Researcher: The target is a bacterial BrnT family toxin: MKIEKVVIPAGIENKIESKHNVRVNEIRQALINEPRIRFAEKGNVKGNDVYVAFGRTFGGRYLSVFFVYKPENKTGIVISARDMTKKERKAYGKK

The starting binder is a nanobody, numbered sequentially along its chain: EVQLVESGGGVVQPGGSLRLSCVASRINVENAFMAWYRQTPGNQRDWLATIDTRGEKLYADSVKGRFTVSRDNAKNTVYLQMNSLRPEDTALYYCRDDVYDYWGQGTLVTVSS

Structure prediction before any mutation:
């Protein structure tokens, strides 16, 4: 998967900040800093499915970033972000 | 193709109330991140409220306590209840599917004495 553009809608950005205290720049860093990407679930539009990126911010914070991938324009639309669970962090560390 | 149609705009006096509706087709509002925005001339569209797939509601500080977003899944409709309206709430109001980037054409709200 190649992601050339990351979009974070304003309502979703506000939700992520208020619920998880995750900033836009942390989301962007996690997506460029050696992310491990996995299929999560089917999306609401055929061919635009949900993935999770496991990544680390430059400040060392471990994030799980959920996004819809649009392969037609190589765009990730962020729908959620949170700290990794303990299990996810252990799996990410083992590569 | 997905369509979102806003309605319920009009002219109201300050302190008044208005309920906007957004009827969706070709998407299921129950499974979408549905949002309301507004726009004044010469400015960008401002986010106001979101109702997510779990029914959780989020609001911009400027409207918190005055506006309520809701949905009726059987009618595939999202609502914005606007109370305690002020002249600065005068704008074109849009419904959006935030994830898939579908917009309605907007409904005009004018708050004027």
């Amino acid at each position: 998967m190649k992601i050339e553009k990351v979009v974070i809608p304003a309502g979703i950005e506000n939700k992520i900040e208020s619920k998880h205290n995750v900033r836009v720049n942390e989301i962007r860093q996690a997506l460029i800093n050696e992310p491990r990407i996995r299929f999560a679930e089917k999306g609401n539009v055929k061919g635009n499915d949900v993935y999770v990126a496991f990544g680390r911010t430059f400040g060392g914070r471990y994030l799980s970033v959920f996004f819809v991938y649009k392969p037609e324009n190589k765009t990730g639309i962020v729908i959620s972000a949170r700290d990794m669970t303990k299990k996810e962090r252990k799996a990410y560390g083992k590569k | 193709e997905v369509q979102l149609v806003e309605s319920g705009g009009g002219v109201v006096q300050p302190g008044g109330s208005l309920r906007l509706s957004c009827v969706a087709s070709r998407i299921n509002v129950e499974n979408a991140f549905m949002a309301w925005y507004r726009q004044t001339p010469g400015n960008q569209r401002d986010w106001l409220a979101t109702i997510d797939t779990r029914g959780e509601k989020l609001y911009a500080d400027s409207v918190k306590g005055r506006f309520t977003v809701s949905r009726d899944n059987a009618k595939n409709t999202v609502y914005l209840q606007m109370n305690s309206l002020r002249p600065e709430d005068t704008a074109l109001y849009y419904c959006r599917d935030d994830v898939y980037d579908y917009w309605g054409q907007g409904t005009l709200v004018t708050v004027s004495s």

Modeller: All structures and effects on binding here are computed, so they are presumably reasonable guesses, but none is a measurement.

Researcher: Would the binder hold on more firmly with aspartate in place of Val99 and tryptophan in place of Tyr100?

Modeller: No, less firmly, the prediction says. In CDR3, Val99 rests on the target's Val68, Ile77 and Ile79, while Tyr100 lies against its Asn44, Val45 and Val68 and hydrogen bonds to the backbone of Asn44 and Asn48. The variant has no reliable placement, and either change could be responsible.

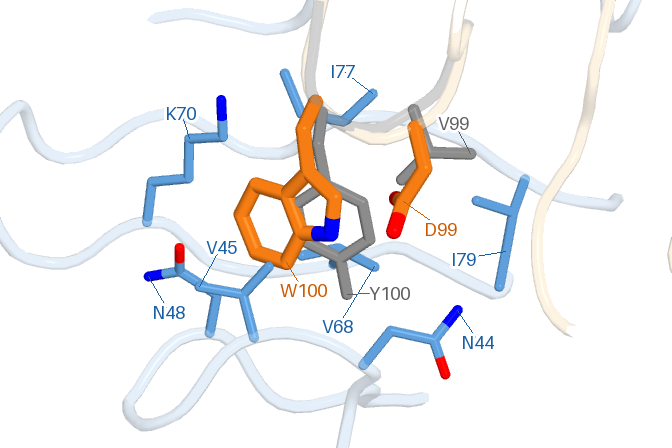
Asp99 and Trp100 overlaid on the earlier pose near target Asn44, Val68 and Ile79, with old side chains gray, new ones orange and target residues blue. These views use one predicted model apiece and draw its polar contacts as dashes; the text follows the consensus of the predictions, so the two can differ.

Researcher: I'm worried that isoleucine in place of Val99 might wreck binding. Should I be?

Modeller: Yes, binding is predicted to worsen, and the pose becomes uncertain. Isoleucine is just one carbon larger and still hydrophobic, so the space beside the target's Val68, Ile77 and Ile79 may be tight.

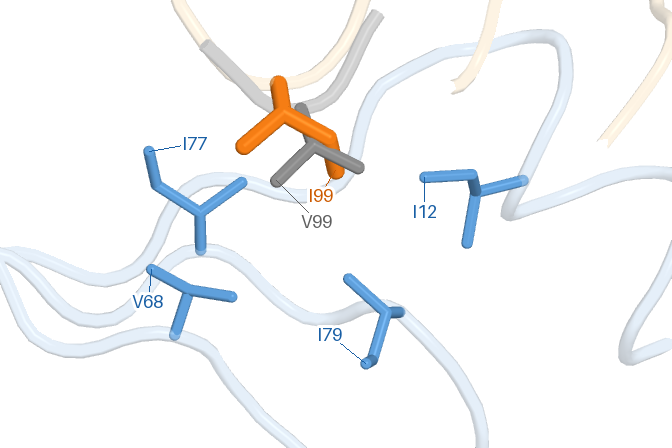
Isoleucine in place of Val99, with target Val68, Ile77 and Ile79.

Researcher: What happens to affinity with glutamate in place of Asp52 and phenylalanine in place of Tyr100?

Modeller: Predicted affinity falls. Asp52, in CDR2, forms a salt bridge with the target's Lys15. Glutamate lengthens that side chain, while phenylalanine removes tyrosine's hydrogen-bonding hydroxyl. Without a dependable pose, I can't say which matters.

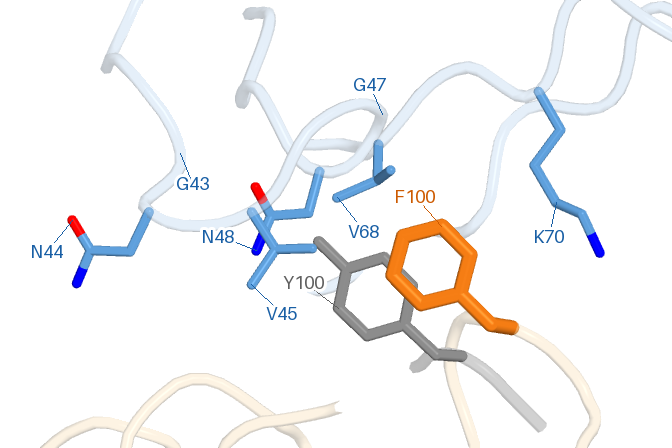
Phenylalanine in place of Tyr100, with target Asn44, Val45 and Asn48.

Researcher: Assume leucine in place of Arg54. Is binding predicted to drop?

Modeller: No, it's predicted to stay level. Arg54, in CDR2, puts a positive charge near the target's positive Lys15, while leucine makes no lasting contact. Removing that charge apparently isn't enough to help. The starting design remains the running best.

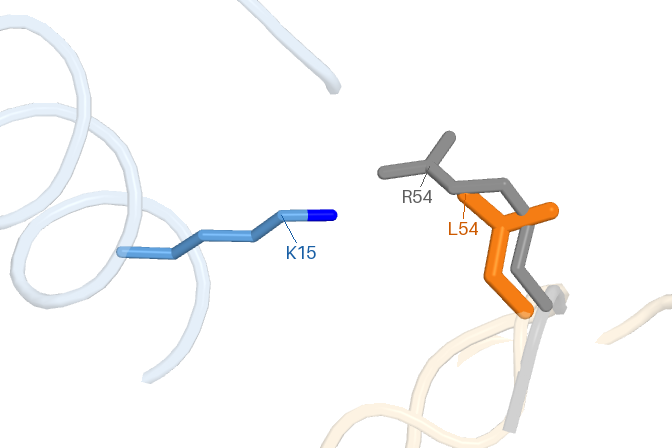
Leucine in place of Arg54, with target Lys15.

Researcher: Is tyrosine in place of Thr50, with aspartate in place of Glu56, favourable or unfavourable?

Modeller: Unfavourable, as modelled, with no clear binding position. In CDR2, Thr50 only grazes the target's Gly11, and Glu56 forms a salt bridge with its Lys19. The ring might crowd the target helix, or the shorter acid might fall short.

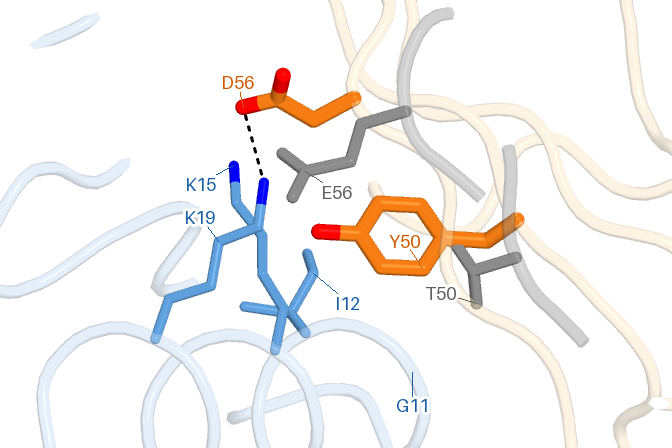
Tyr50 and Asp56, with target Gly11, Lys15 and Lys19.

Researcher: Weaker or stronger: the binder with tyrosine in place of Phe33 and proline in place of Tyr100?

Modeller: Weaker, by prediction, and its placement is unresolved. Phe33, in CDR1, sits against the target's Ile12 and Ile79, where a hydroxyl may be unwelcome. Proline removes the aromatic ring at 100 and constrains the backbone. Either could hurt.

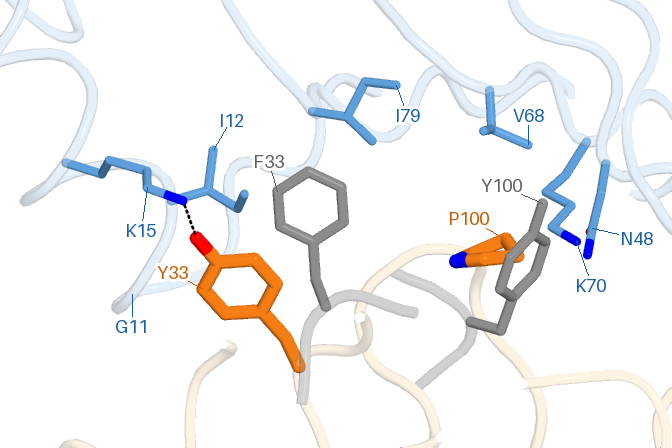
Tyr33 and Pro100, with target Ile12, Asn48, Val68 and Ile79.

Researcher: Would glycine in place of Glu56 and asparagine in place of Tyr100 give a firmer hold?

Modeller: No, the expected hold is looser, with no trustworthy pose. Glycine cannot keep the salt bridge to the target's Lys19, and asparagine is probably too small and polar to cover its Val45 and Val68.

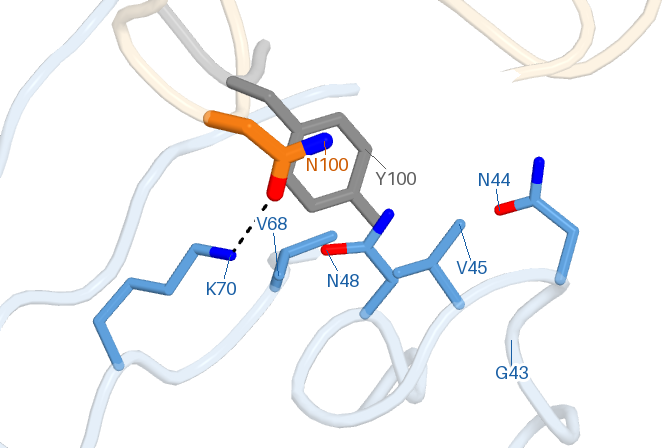
Asparagine in place of Tyr100, with target Asn44, Val45 and Val68.

Researcher: Should I worry about arginine in place of Tyr59 together with isoleucine in place of Tyr100?

Modeller: Yes, predicted binding worsens, and the docking is doubtful. Tyr59, in CDR2, only brushes the target's Asn14, so I suspect position 100 more, since isoleucine lacks both ring and hydroxyl. This pair can't settle that, so the starting design is kept with the question open.

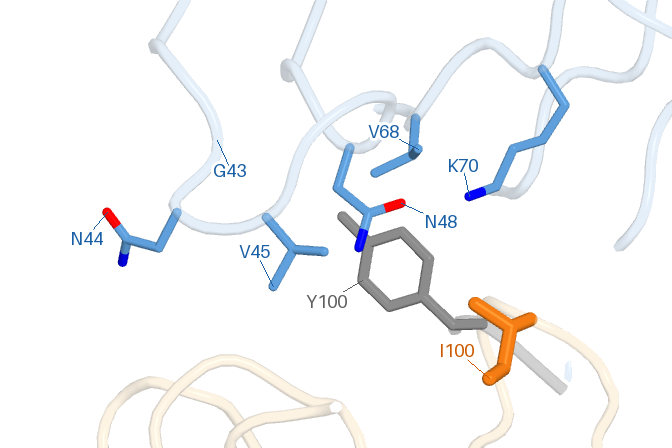
Isoleucine in place of Tyr100, with target Asn44, Asn48 and Val68.

Researcher: What happens to affinity with arginine in place of Glu30 and tryptophan in place of Phe33?

Modeller: Predicted affinity rises, and both changes enter the running best. Position 30, in CDR1, has no consistent target contact before or after. Where phenylalanine meets the target's Ile12 and Ile79, tryptophan meets Ile12 and Lys15. Its broader ring may cover the helix better, though I can't separate that from an indirect effect of Arg30.

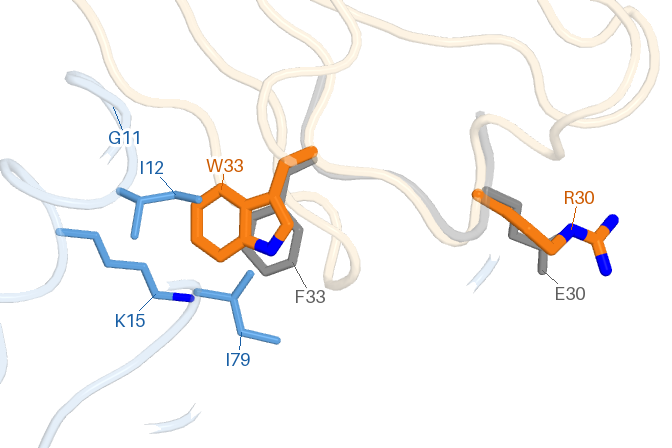
Arg30 and Trp33, with target Ile12, Lys15 and Ile79.

Researcher: Assume glutamate in place of Arg54 and aspartate in place of Glu56. Is binding predicted to drop?

Modeller: No, it's predicted to rise, and both are carried forward. In the preceding design, Arg54 makes no stable contact, and Glu56 pairs with the target's Lys15 and Lys19. Now Glu54 and Asp56 both form salt bridges with Lys15. Since leucine at 54 is neutral in the earlier round, gaining an acid may matter more than losing arginine, but neither change is isolated.

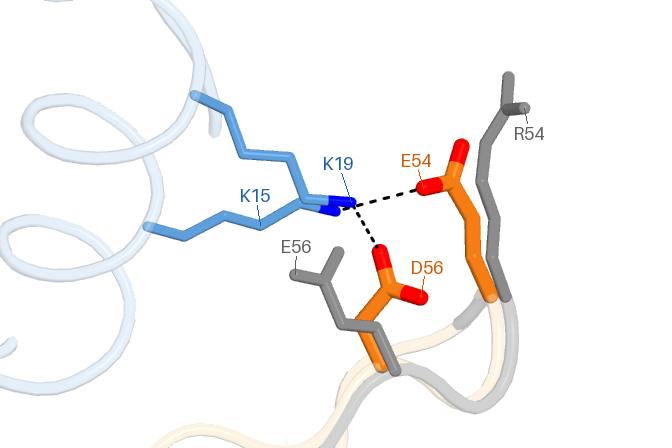
Glu54 and Asp56, with target Lys15 and Lys19.

Researcher: Is tryptophan in place of Tyr100, on its own, favourable or unfavourable?

Modeller: Strongly unfavourable in the prediction, which no longer settles on a pose. Tyrosine fits against the target's Asn44, Val45, Asn48 and Val68, hydrogen bonding to the Asn44 backbone and, through its own backbone, to Lys70. Tryptophan is bulkier and lacks the hydroxyl, so being aromatic seems insufficient.

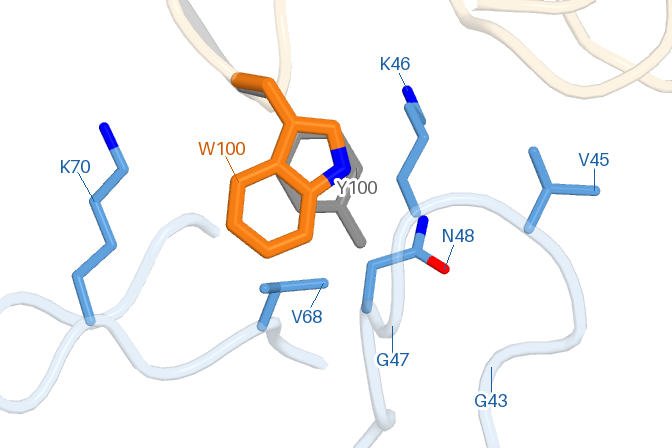
Tryptophan in place of Tyr100, with target Val45, Asn48, Val68 and Lys70.

Researcher: Weaker or stronger: phenylalanine in place of Asp52 with glutamate in place of Asp56?

Modeller: Much weaker, as computed, with no credible placement. Both aspartates form salt bridges with the target's Lys15. Glutamate keeps the charge and appears at 56 in earlier well-placed designs, so the bulky, uncharged ring at 52 is the likelier cause.

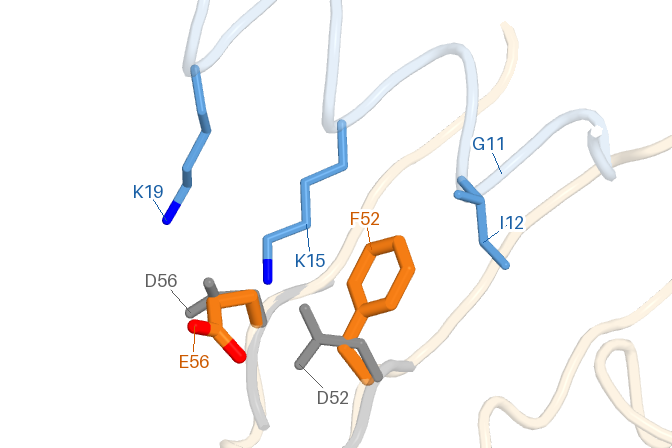
Phe52 and Glu56 overlaid on the earlier pose, with target Ile12, Lys15 and Lys19.

Researcher: Would the binder hold more firmly with phenylalanine in place of Trp33 and asparagine in place of Asp52?

Modeller: No, far less firmly by prediction, and the pose is in doubt. Phenylalanine offers a smaller ring to the target's Ile12, while asparagine keeps aspartate's shape but cannot form its salt bridge with Lys15. Both losses may contribute.

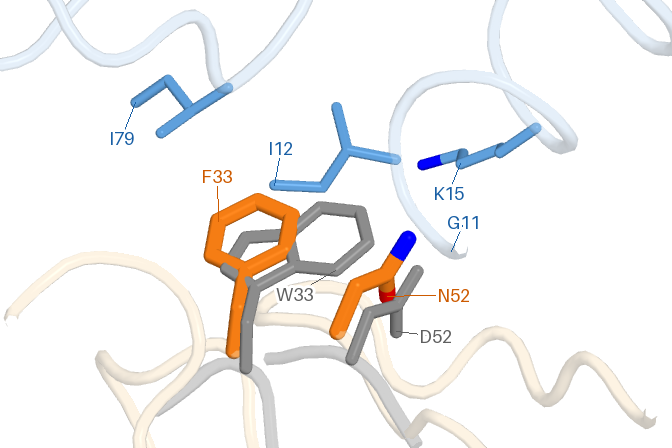
Phe33 and Asn52, with target Ile12, Lys15 and Ile79.

Researcher: I'm worried about arginine in place of Asp98. Should I be?

Modeller: Yes, binding is predicted to worsen sharply, leaving no convincing pose. Asp98, in CDR3, rests against the target's Pro9. That contact doesn't explain so large a loss, though a long, oppositely charged side chain might crowd the site or disturb the loop.

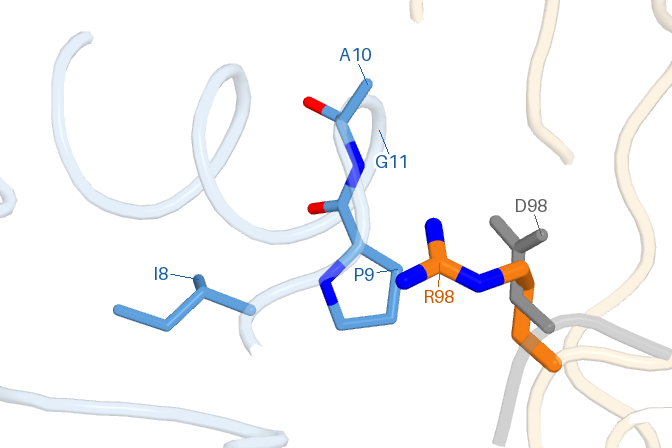
Arginine in place of Asp98, overlaid on the earlier pose, with target Pro9, Ala10 and Gly11.

Researcher: What happens to affinity with arginine in place of Leu58?

Modeller: It rises in the prediction, making this the running best. Leu58, in CDR2, leans on the target's Lys15. Arginine lies along Asn14, Lys15 and Lys19 and hydrogen bonds to Ser18, while the binder's Asp56 also settles against Lys15. The wider contact seems to outweigh having a positive charge near Lys19.

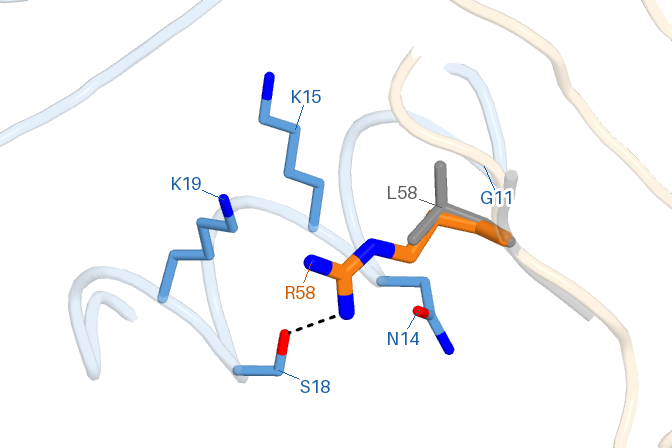
Arginine in place of Leu58, with target Asn14, Lys15, Ser18 and Lys19.

Researcher: Assume glutamine in place of that Arg58. Is binding predicted to drop?

Modeller: No, it's predicted to rise, so glutamine joins the running best. It gives up the target's Ser18 and Lys19, keeps Asn14 and Lys15, and adds Gly11. It plausibly retains broad contact with the helix without arginine's charge repulsion.

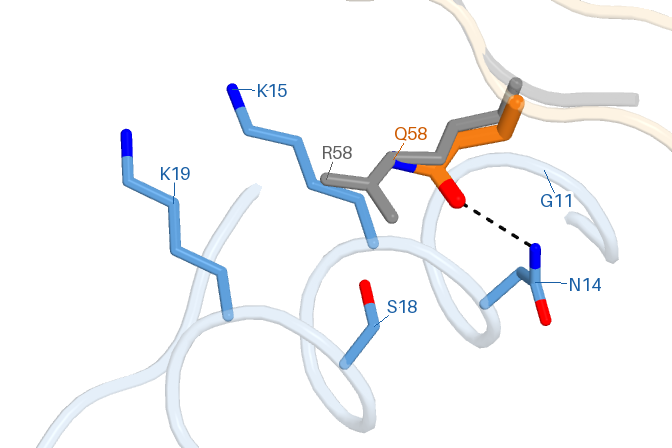
Glutamine in place of Arg58, with target Gly11, Asn14, Lys15 and Lys19.

Researcher: Is aspartate in place of Val99, by itself, favourable or unfavourable?

Modeller: Very unfavourable, as modelled, with no secure placement. Valine nestles against the target's Val68, Ile77 and Ile79, and its backbone hydrogen bonds to Lys70. Burying a charge in that hydrophobic patch is probably costly. Given the isoleucine result, both size and chemistry seem to matter.

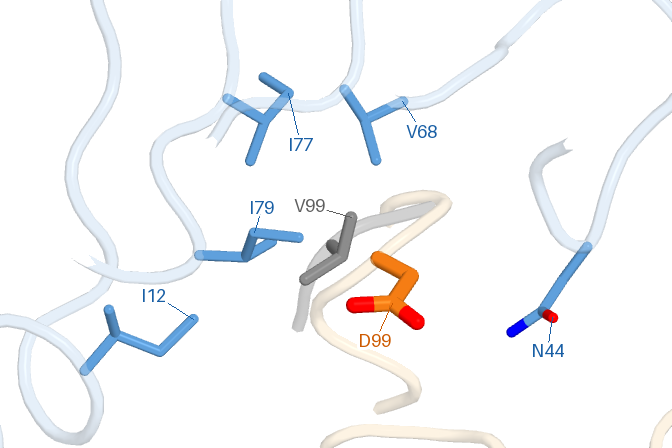
Aspartate in place of Val99, overlaid on the earlier pose, with target Val68, Ile77 and Ile79.

Researcher: Weaker or stronger: the binder with histidine in place of Tyr100?

Modeller: Weaker, the prediction says. Histidine still touches and hydrogen bonds to the target's Asn48, but loses tyrosine's contacts with Asn44, Val45 and Val68. The binder's Val99 also loses contact with target Ile79. The smaller ring apparently cannot span the site, so tyrosine stays.

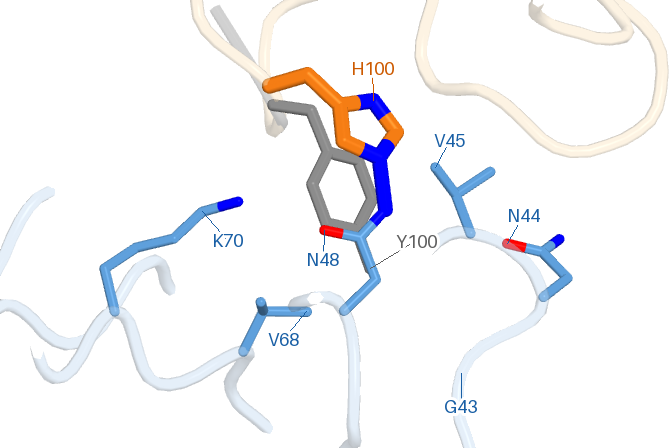
Histidine in place of Tyr100, with target Asn44, Val45, Asn48 and Val68.

Researcher: Which design is best overall?

Modeller: The one carrying Arg30, Trp33, Glu54, Asp56 and Gln58. It is predicted to bind far better than the start, with a confidently modelled interface.

Its sequence is: EVQLVESGGGVVQPGGSLRLSCVASRINVRNAWMAWYRQTPGNQRDWLATIDTEGDKQYADSVKGRFTVSRDNAKNTVYLQMNSLRPEDTALYYCRDDVYDYWGQGTLVTVSS

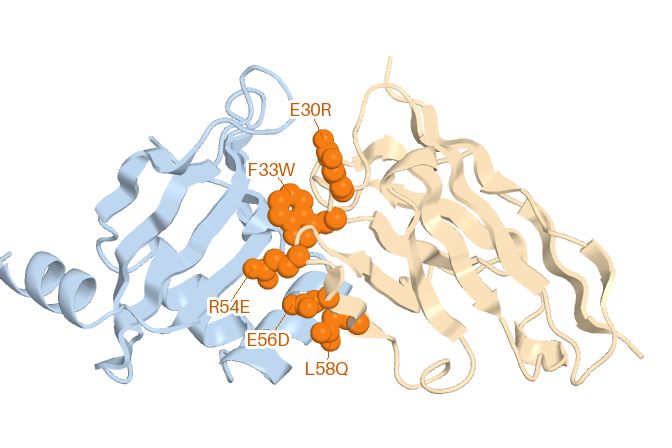
The final complex, with the target pale blue, the binder pale orange and side chains that differ from the start as orange spheres.

Researcher: What does this target want from a binder?

Modeller: The predictions favour acids at binder positions 52, 54 and 56 around the target's Lys15, with Asp56 also reaching Lys19 in the final model. Beside them, they favour uncharged, polar glutamine at 58 along the helix. Tryptophan at 33 covers the target's Ile12 and Ile79, though its benefit is seen only alongside Arg30.

In CDR3, they favour keeping small, hydrophobic Val99 against the target's Val68, Ile77 and Ile79, Tyr100 for its ring and hydrogen bonds at the Asn44 to Asn48 loop, and Asp98 beside Pro9. The binder's Asn31 and framework Trp47, both unvaried, contact target Asn44 and the start of the helix respectively.

The predictions argue against extra bulk or an acid at 99, arginine at 98, tryptophan or histidine at 100 and, less certainly because those changes come in pairs, other replacements for Tyr100 or Asp52.